The surface in question, on a radical SAM protein from Fibrobacter, is mostly helical. It includes hydrophobic side chains such as Leu137, Leu166, Phe169 and Ile177, charged ones such as Lys108, Glu144 and Lys172, and a loop carrying Arg26 and Tyr27.

Target sequence (possibly a single domain): MKIKNLYELAILLRSKLKMAKWPFNRYGFPVFPREVILEEPPTLIEPIQRIRCCKNPNECLLCSFADDVLIKRRLRCILDEIKLYGKFKGFGGFDLSPRIRWSFQRQKFNIWLSQLATAFVALSGQKIIPNFRIGDLQTVFALESYPKNIPYVVGTLGCSKRMTPLHEFIFKTKLLITRPSHLTIYGPLREECERMMVKQGVDYNVVTDYRTRSYAQSAQRREI

Starting minibinder, 63 residues: MKPSEESKKIATKVFLETKKPDKQVINFGKFVYKATKSKKDKRQLKKWLLKNGVSEEEIKKLD

Folding the sequences together gives this model.
């Protein structure tokens, strides 16, 4: 069953969560008890557009670090596809973009829908490692849905090699608010991020995107 | 909807530790200043904004 209207999908998912007595905060966002958190950091990540194509799902964290169009396509099918999420080692949460230049309502809606759908995946029995993303500072409430001192994942695909001062500010703020027990980087590790994680004593690992692997292999051949 | 007071205090601390902010970081500082209700934090953010080139007149408009 496909729900094309995303607002209607959000309302439906909220209703299913409320019927199951899922906890919500005072702002109407779902909260995640520690019991639904995957405490083991992943070593393999499969992007959400490959949910039907992964050959070893029980070894992979399924992550939505993809274009919003691809994420929305999966969300519209979530009721039909919910059993596929359960085949994976865990789920990295939906990651609809909150972008700084967008209206607050648009950022808020994307965060709300993402968290409702992620909670629905957790309700179905899967464990979660939440994503580490916010937009404007006002959207920092997205990180308040999760317990302190848990693992997080962050996607760095499509980011520039250098962080702007704004990106560094946001990353530092996220580290201090969440105090993650571990941070998994999906994509390139930027020096500014590594420096901040080392300074704060945050454990981390890097899971290489397949596109980045292909580029590195090509670069090595050219050197030879 | 608004961040918790703890999250706002943490953000304020990060601003105060930022030495050479670009325009985007300064604009975030203006937003946090406007949203902050703690008199102590507002005074600290005001000093930081002044240090980074935001005039008294601009800050007054944020009050």
């Amino acid at each position: 069953m496909k729900i094309k209207n995303l607002y209607e999908l959000a309302i439906l998912l909220r209703s299913k969560l409320k019927m199951a007595k899922w906890p919500f905060n005072r702002y109407g966002f779902p909260v995640f008890p520690r019991e639904v958190i995957l405490e083991e950091p992943p070593t393999l990540i499969e992007p959400i557009q490959r949910i039907r194509c992964c050959k070893n799902p029980n070894e992979c964290l399924l992550c939505s670090f993809a274009d919003d169009v691809l994420i929305k396509r999966r969300l519209r099918c979530i009721l039909d596809e919910i059993k596929l999420y359960g085949k994976f080692k865990g789920f990295g949460g939906f990651d609809l973009s909150p972008r700084i230049r967008w209206s607050f309502q648009r950022q808020k809606f994307n965060i709300w829908l993402s968290q409702l759908a992620t909670a629905f995946v957790a309700l179905s029995g899967q464990k979660i490692i939440p994503n580490f993303r916010i937009g404007d500072l006002q959207t920092v409430f997205a990180l308040e849905s999760y317990p302190k001192n848990i693992p997080y994942v962050v996607g760095t695909l499509g980011c520039s090699k250098r962080m702007t001062p704004l990106h560094e500010f946001i990353f530092k703020t996220k580290l201090l608010i969440t105090r993650p027990s571990h941070l998994t980087i999906y994509g390139p590790l930027r020096e500014e991020c590594e420096r901040m994680m080392v300074k704060q004593g945050v454990d981390y690992n890097v899971v290489t995107d397949y596109r980045t692997r292909s580029y590195a292999q090509s670069a090595q051949r050219r050197e030879i | 909807m608004k961040p918790s007071e703890e999250s706002k205090k943490i953000a304020t601390k990060v601003f105060l530790e930022t030495k050479k902010p670009d325009k985007q970081v300064i604009n975030f500082g203006k937003f946090v200043y406007k949203a902050t209700k703690s008199k102590k934090d507002k005074r600290q953010l005001k000093k930081w904004l002044l240090k980074n080139g935001v005039s008294e007149e601009e800050i007054k408009k944020l009050d």

All structures and binding effects here were computed, not measured, and may be mistaken.

Step 1 put asparagine in place of Gln24 and serine in place of Phe28, both in the binder's second helix. The starting design had no reliable pose, so their original contacts were unknown. The predicted call was better, and both substitutions were kept. Asn24 lay against target Leu166, while Ser28 grazed target Leu137 and Leu166. Removing a bulky ring may have let the helix settle, though neither change was tested alone.

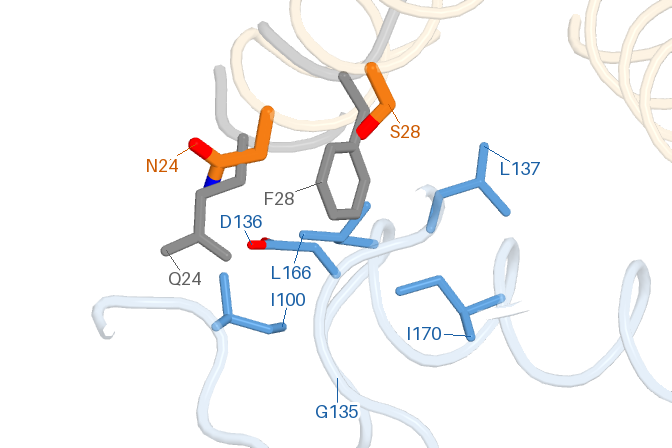
Serine in place of Phe28 and asparagine in place of Gln24 near target Leu137 and Leu166, with old side chains gray, new ones orange and target residues blue. Throughout, dashed lines are the polar contacts of just the one model drawn; only those that persist from model to model count as bonds in the text.

Step 2 tried threonine in place of Ser7, valine in place of Ile10 and serine in place of Asp22. In the first helix, Ser7 had hydrogen-bonded to target Glu144 and touched Ile177, and Ile10 had covered target Leu176 and Ile177. The loop residue Asp22 had met target Pro165. This variant was predicted to bind far less avidly than the best design so far and was dropped. No dependable pose emerged, perhaps because the first helix's fit was disturbed.

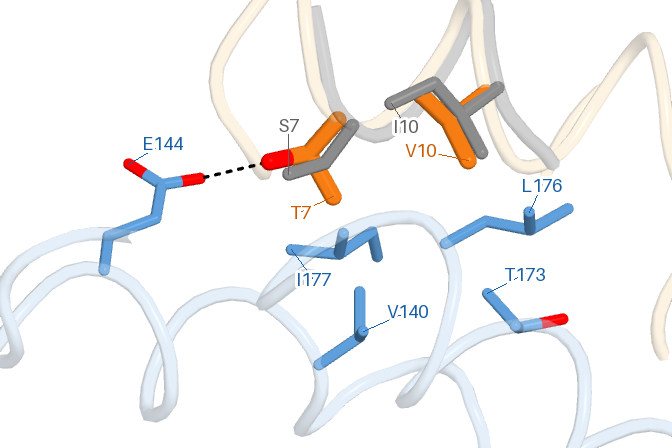
Threonine in place of Ser7 and valine in place of Ile10, near target Glu144, Leu176 and Ile177.

Step 3 put aspartate in place of Met1 and glutamine in place of Asn24. Met1 had nestled among target Tyr27, Phe29, Phe104, Lys108 and Phe141, and Asn24 against target Leu166. The computed effect was unfavorable for binding, and neither was kept. Asp1 retained only Tyr27, while Gln24 still reached Leu166. Lost aromatic packing may have mattered in this background, but so may the change at position 24.

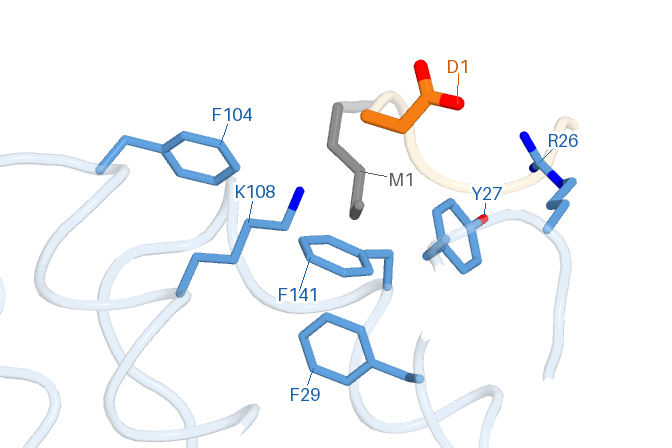
Aspartate in place of Met1, near target Tyr27, Phe104 and Lys108.

Step 4 combined tyrosine in place of Lys2, isoleucine in place of Val14 and leucine in place of Asp22. Lys2 had made a backbone hydrogen bond to target Tyr27, Val14 had touched target Phe169 and Lys172, and Asp22 target Pro165. Predicted affinity came out far behind, and the variant was discarded. It had no trustworthy pose, so contacts could not identify the cause.

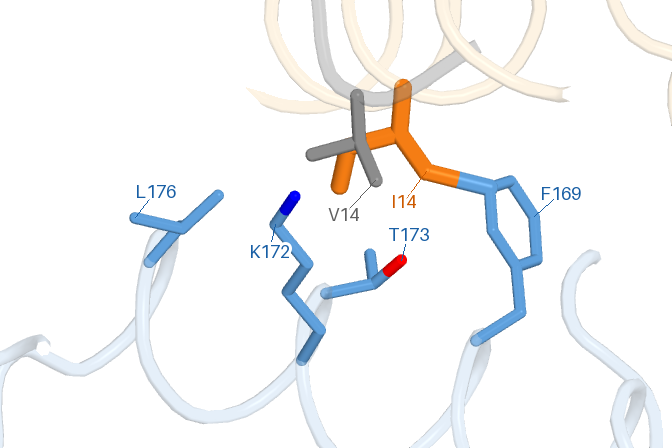
Isoleucine in place of Val14, near target Phe169 and Lys172.

Step 5 put asparagine in place of Met1, at the target's aromatic cluster, and tryptophan in place of Ser28, which had skimmed target Leu137 and Leu166. The pair reduced modelled binding and was set aside. Asn1 touched target Tyr27 and Phe141 and hydrogen-bonded to Lys108. Trp28 spread over target Asp136, Leu137, Leu166, Phe169 and Ile170. That wider footprint brought no net gain, possibly because the position suits something small.

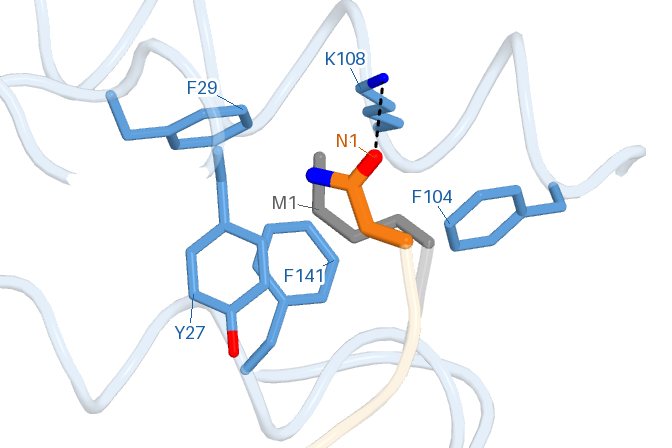
Asparagine in place of Met1, near target Tyr27, Lys108 and Phe141.

Step 6 introduced isoleucine in place of Ala11 and lysine in place of Asn24. Ala11, in the first helix, had only brushed target Phe169 and Thr173, and Asn24 had rested on target Leu166. Together they were predicted to tighten binding greatly, and both were carried forward. Ile11 reached target Leu137 and Lys24 stayed on Leu166, although the binder's Lys2 lost its backbone bond to target Tyr27. Either isoleucine's branch or lysine's long aliphatic stem could have improved hydrophobic packing.

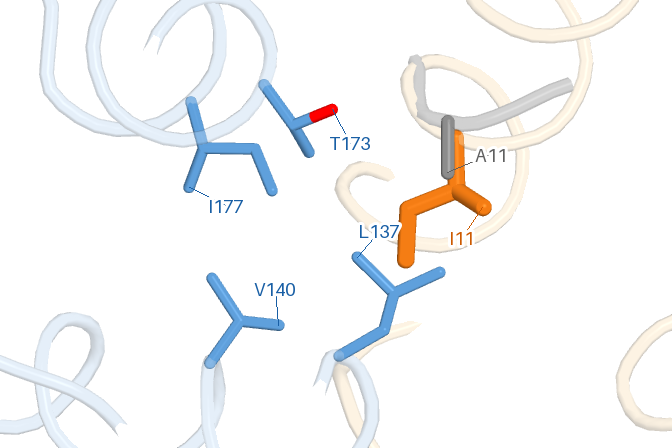
Isoleucine in place of Ala11, near target Leu137 and Thr173.

Step 7 put aspartate in place of Met1, alanine in place of Ile11 and leucine in place of Phe15. Met1 had occupied the target's aromatic cluster, Ile11 had touched target Leu137, and Phe15 both Leu137 and Phe169. The predicted call was better, making this the best design so far. Asp1 formed a salt bridge with target Lys108, Ala11 made only light contacts, and Leu15 retained Phe169. Binder Lys2 gained backbone bonds to target Arg26 and Tyr27, Ser28 settled onto target Leu137, and Ser7 lost its bond to target Glu144. Smaller helix residues may have let the binder reseat, since the same aspartate had made no salt bridge in step 3.

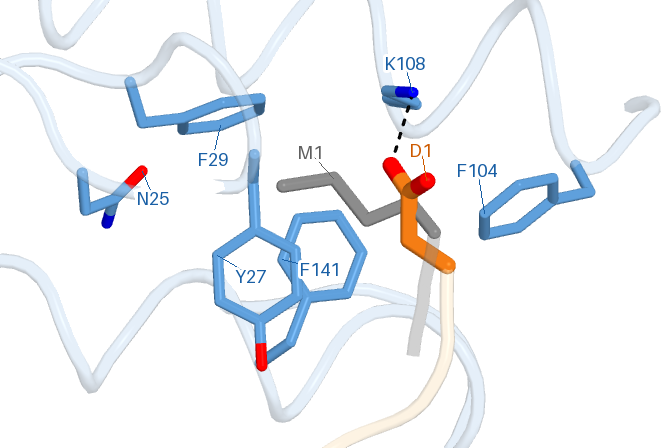
Aspartate in place of Met1, near target Tyr27, Lys108 and Phe141.

Step 8 tried tyrosine in place of Asp22 and isoleucine in place of Val25. Both old residues had touched target Pro165, with Val25, in the second helix, also covering target Leu166 and Phe169. The variant was expected to bind far less avidly and was dropped. The pose changed, leaving Tyr22 just reaching target Glu144 and Ile25 on target Leu137 and Thr173. The original arrangement may have lacked room for the added bulk.

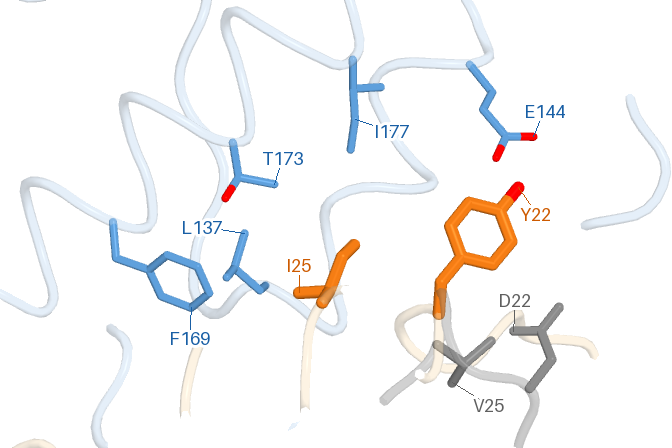
Isoleucine in place of Val25 and tyrosine in place of Asp22 near target Leu137, Glu144 and Thr173, with the old binder laid onto the new pose.

Step 9 put glutamate in place of both Asp1 and Lys2, and aspartate in place of Ser7. These had supplied, respectively, the salt bridge to target Lys108, backbone bonds to target Arg26 and Tyr27, and contact with target Ile177. Computed affinity came out about even, so the best design so far stood. All those interactions survived, and Glu1 added packing against target Tyr27 and Phe141. Repulsion between Asp7 and target Glu144 may have offset any gain.

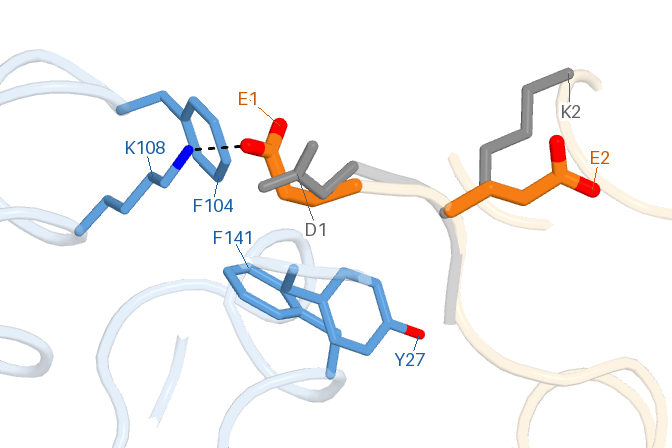
Glutamate in place of Asp1 and Lys2, near target Tyr27 and Lys108.

Step 10 used arginine in place of Ser4, a loop residue with a backbone bond to target Glu144, and proline in place of Ser28, which had lain against target Leu137 and Phe169. This sharply reduced predicted binding and was not kept. Both positions held their contacts, and Pro28 added target Leu166, but binder Asp1 lost its salt bridge and Val25 left Leu166. Proline, lacking an amide hydrogen, may have distorted the second helix.

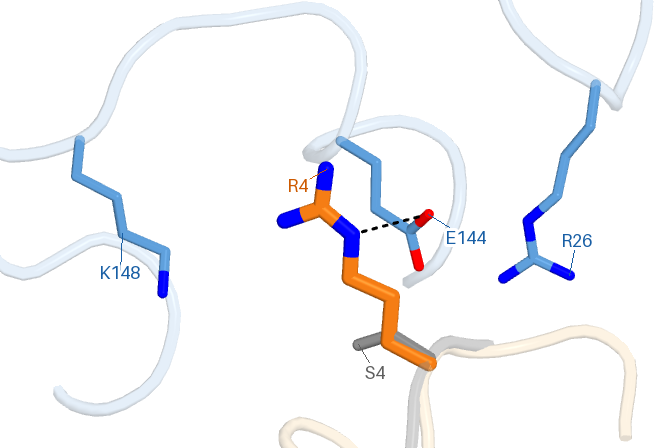
Arginine in place of Ser4, near target Arg26, Glu144 and Lys148.

Step 11 put glutamine in place of Glu6, tyrosine in place of Leu15 and isoleucine in place of Val32. Leu15 had pressed against target Phe169, while Glu6 and Val32 had grazed target Lys148 and Leu137, respectively. The substitutions were predicted to loosen binding greatly and were discarded. No credible pose remained to explain why. Phenylalanine had been accommodated at position 15 earlier, so an aromatic ring alone was not an obvious cause.

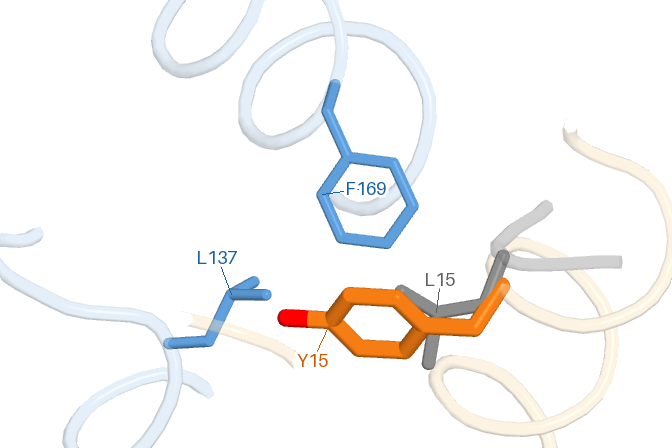
Tyrosine in place of Leu15, near target Leu137 and Phe169.

Step 12 combined serine in place of Pro3, tryptophan in place of Ser4 and methionine in place of Leu15. Their respective target partners had been Val140, Glu144 and Phe169. The predicted call was far worse, and none was kept. Met15 retained Phe169, Ser3 brushed Glu144, and Trp4 lay on target Val140 and Phe141. The binder lost Asp1's salt bridge and both of Lys2's backbone bonds, suggesting a displaced N-terminal loop.

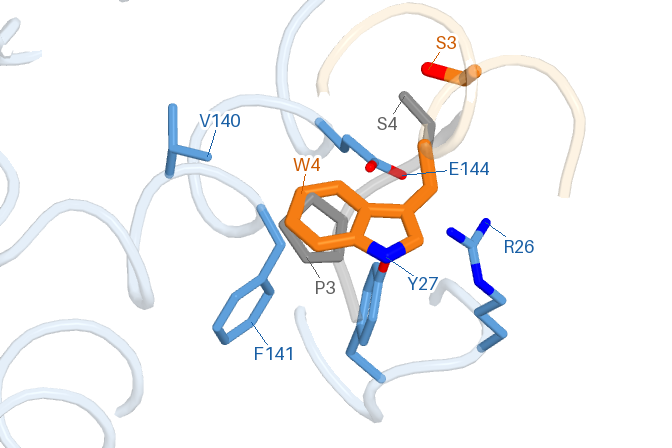
Tryptophan in place of Ser4 and serine in place of Pro3, near target Val140, Phe141 and Glu144.

Step 13 put isoleucine in place of Asp1, tyrosine in place of Ser7 and leucine in place of Ser28. Asp1 had paired with target Lys108, Ser7 had touched target Ile177, and Ser28 target Leu137 and Phe169. The variant was expected to bind far less avidly and was dropped. Ile1 made only glancing contacts, Leu28 kept the same partners, and Tyr7 added target Val140, Phe141 and Glu144. Binder Ser4 lost its bond to Glu144 and Val25 left Phe169, so crowding may have compounded the missing salt bridge.

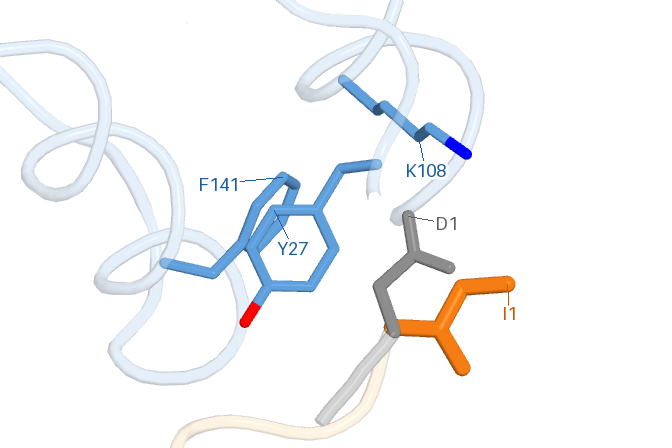
Isoleucine in place of Asp1, near target Tyr27, Lys108 and Phe141.

Step 14 tried glutamine in place of Asp1, the partner of target Lys108, and arginine in place of Lys24, which had rested on target Leu166. The computed effect was roughly neutral for binding, and the best design so far stood. Gln1 lay against target Tyr27, Phe104, Lys108 and Phe141, perhaps making up for the salt bridge. Arg24 retained Leu166 but approached the like-charged target Arg101.

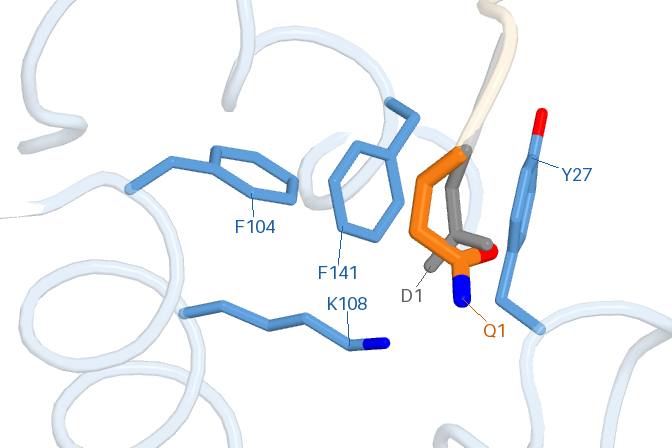
Glutamine in place of Asp1, near target Tyr27, Phe104 and Lys108.

Step 15 put tyrosine in place of Ser4, glutamine in place of Glu17 and histidine in place of Phe31. Ser4 had bonded to target Glu144, Glu17 in the first helix had formed a salt bridge with target Lys172, and Phe31 in the second had leaned on target Gln138. The combination loosened predicted binding greatly and was discarded. No reliable pose emerged, leaving loop crowding, lost charge pairing and weaker packing all possible.

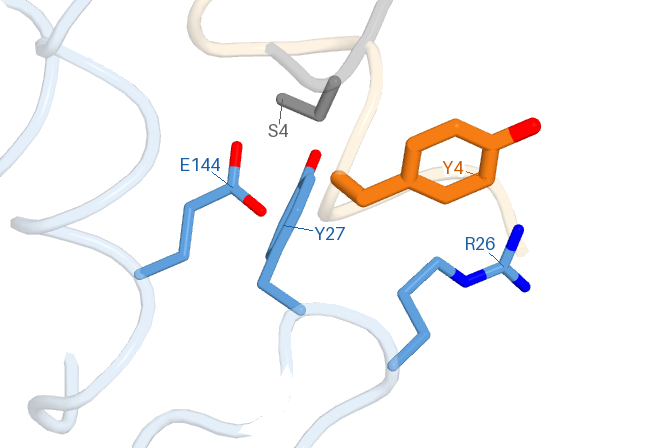
Tyrosine in place of Ser4, near target Arg26, Tyr27 and Glu144.

The best design overall came from step 7, with a confidently modelled interface and far better predicted binding than the start. It carried aspartate in place of Met1, leucine in place of Phe15, lysine in place of Gln24 and serine in place of Phe28.

Final sequence: DKPSEESKKIATKVLLETKKPDKKVINSGKFVYKATKSKKDKRQLKKWLLKNGVSEEEIKKLD

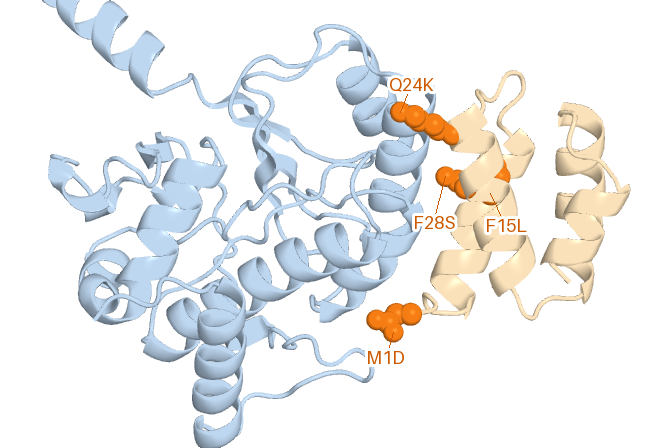
The final complex, with the target pale blue, the binder pale orange and side chains that differ from the start as orange spheres.

The predictions favored modest hydrophobic side chains at the center of the interface: binder Ile10 on target Leu176 and Ile177, and binder Val14, Leu15 and Val25 around target Phe169. Alanine sufficed at binder position 11, serine suited 7 and 28, and lysine or arginine at 24 lay against target Leu166. Around these, binder Glu17 paired with target Lys172, Asp22 met target Pro165, and Phe31 covered target Gln138.

The favored N-terminal loop made backbone bonds from positions 2 and 4 to target Arg26, Tyr27 and Glu144, with binder Pro3 on target Val140. In the final background, aspartate, glutamate or glutamine at position 1 could face target Lys108. The predictions disfavored variants with bulky residues at binder positions 4, 7, 22 or 28, or proline in the second helix, even when they added contacts. Since every step changed several residues, each of these single-position preferences remains an inference.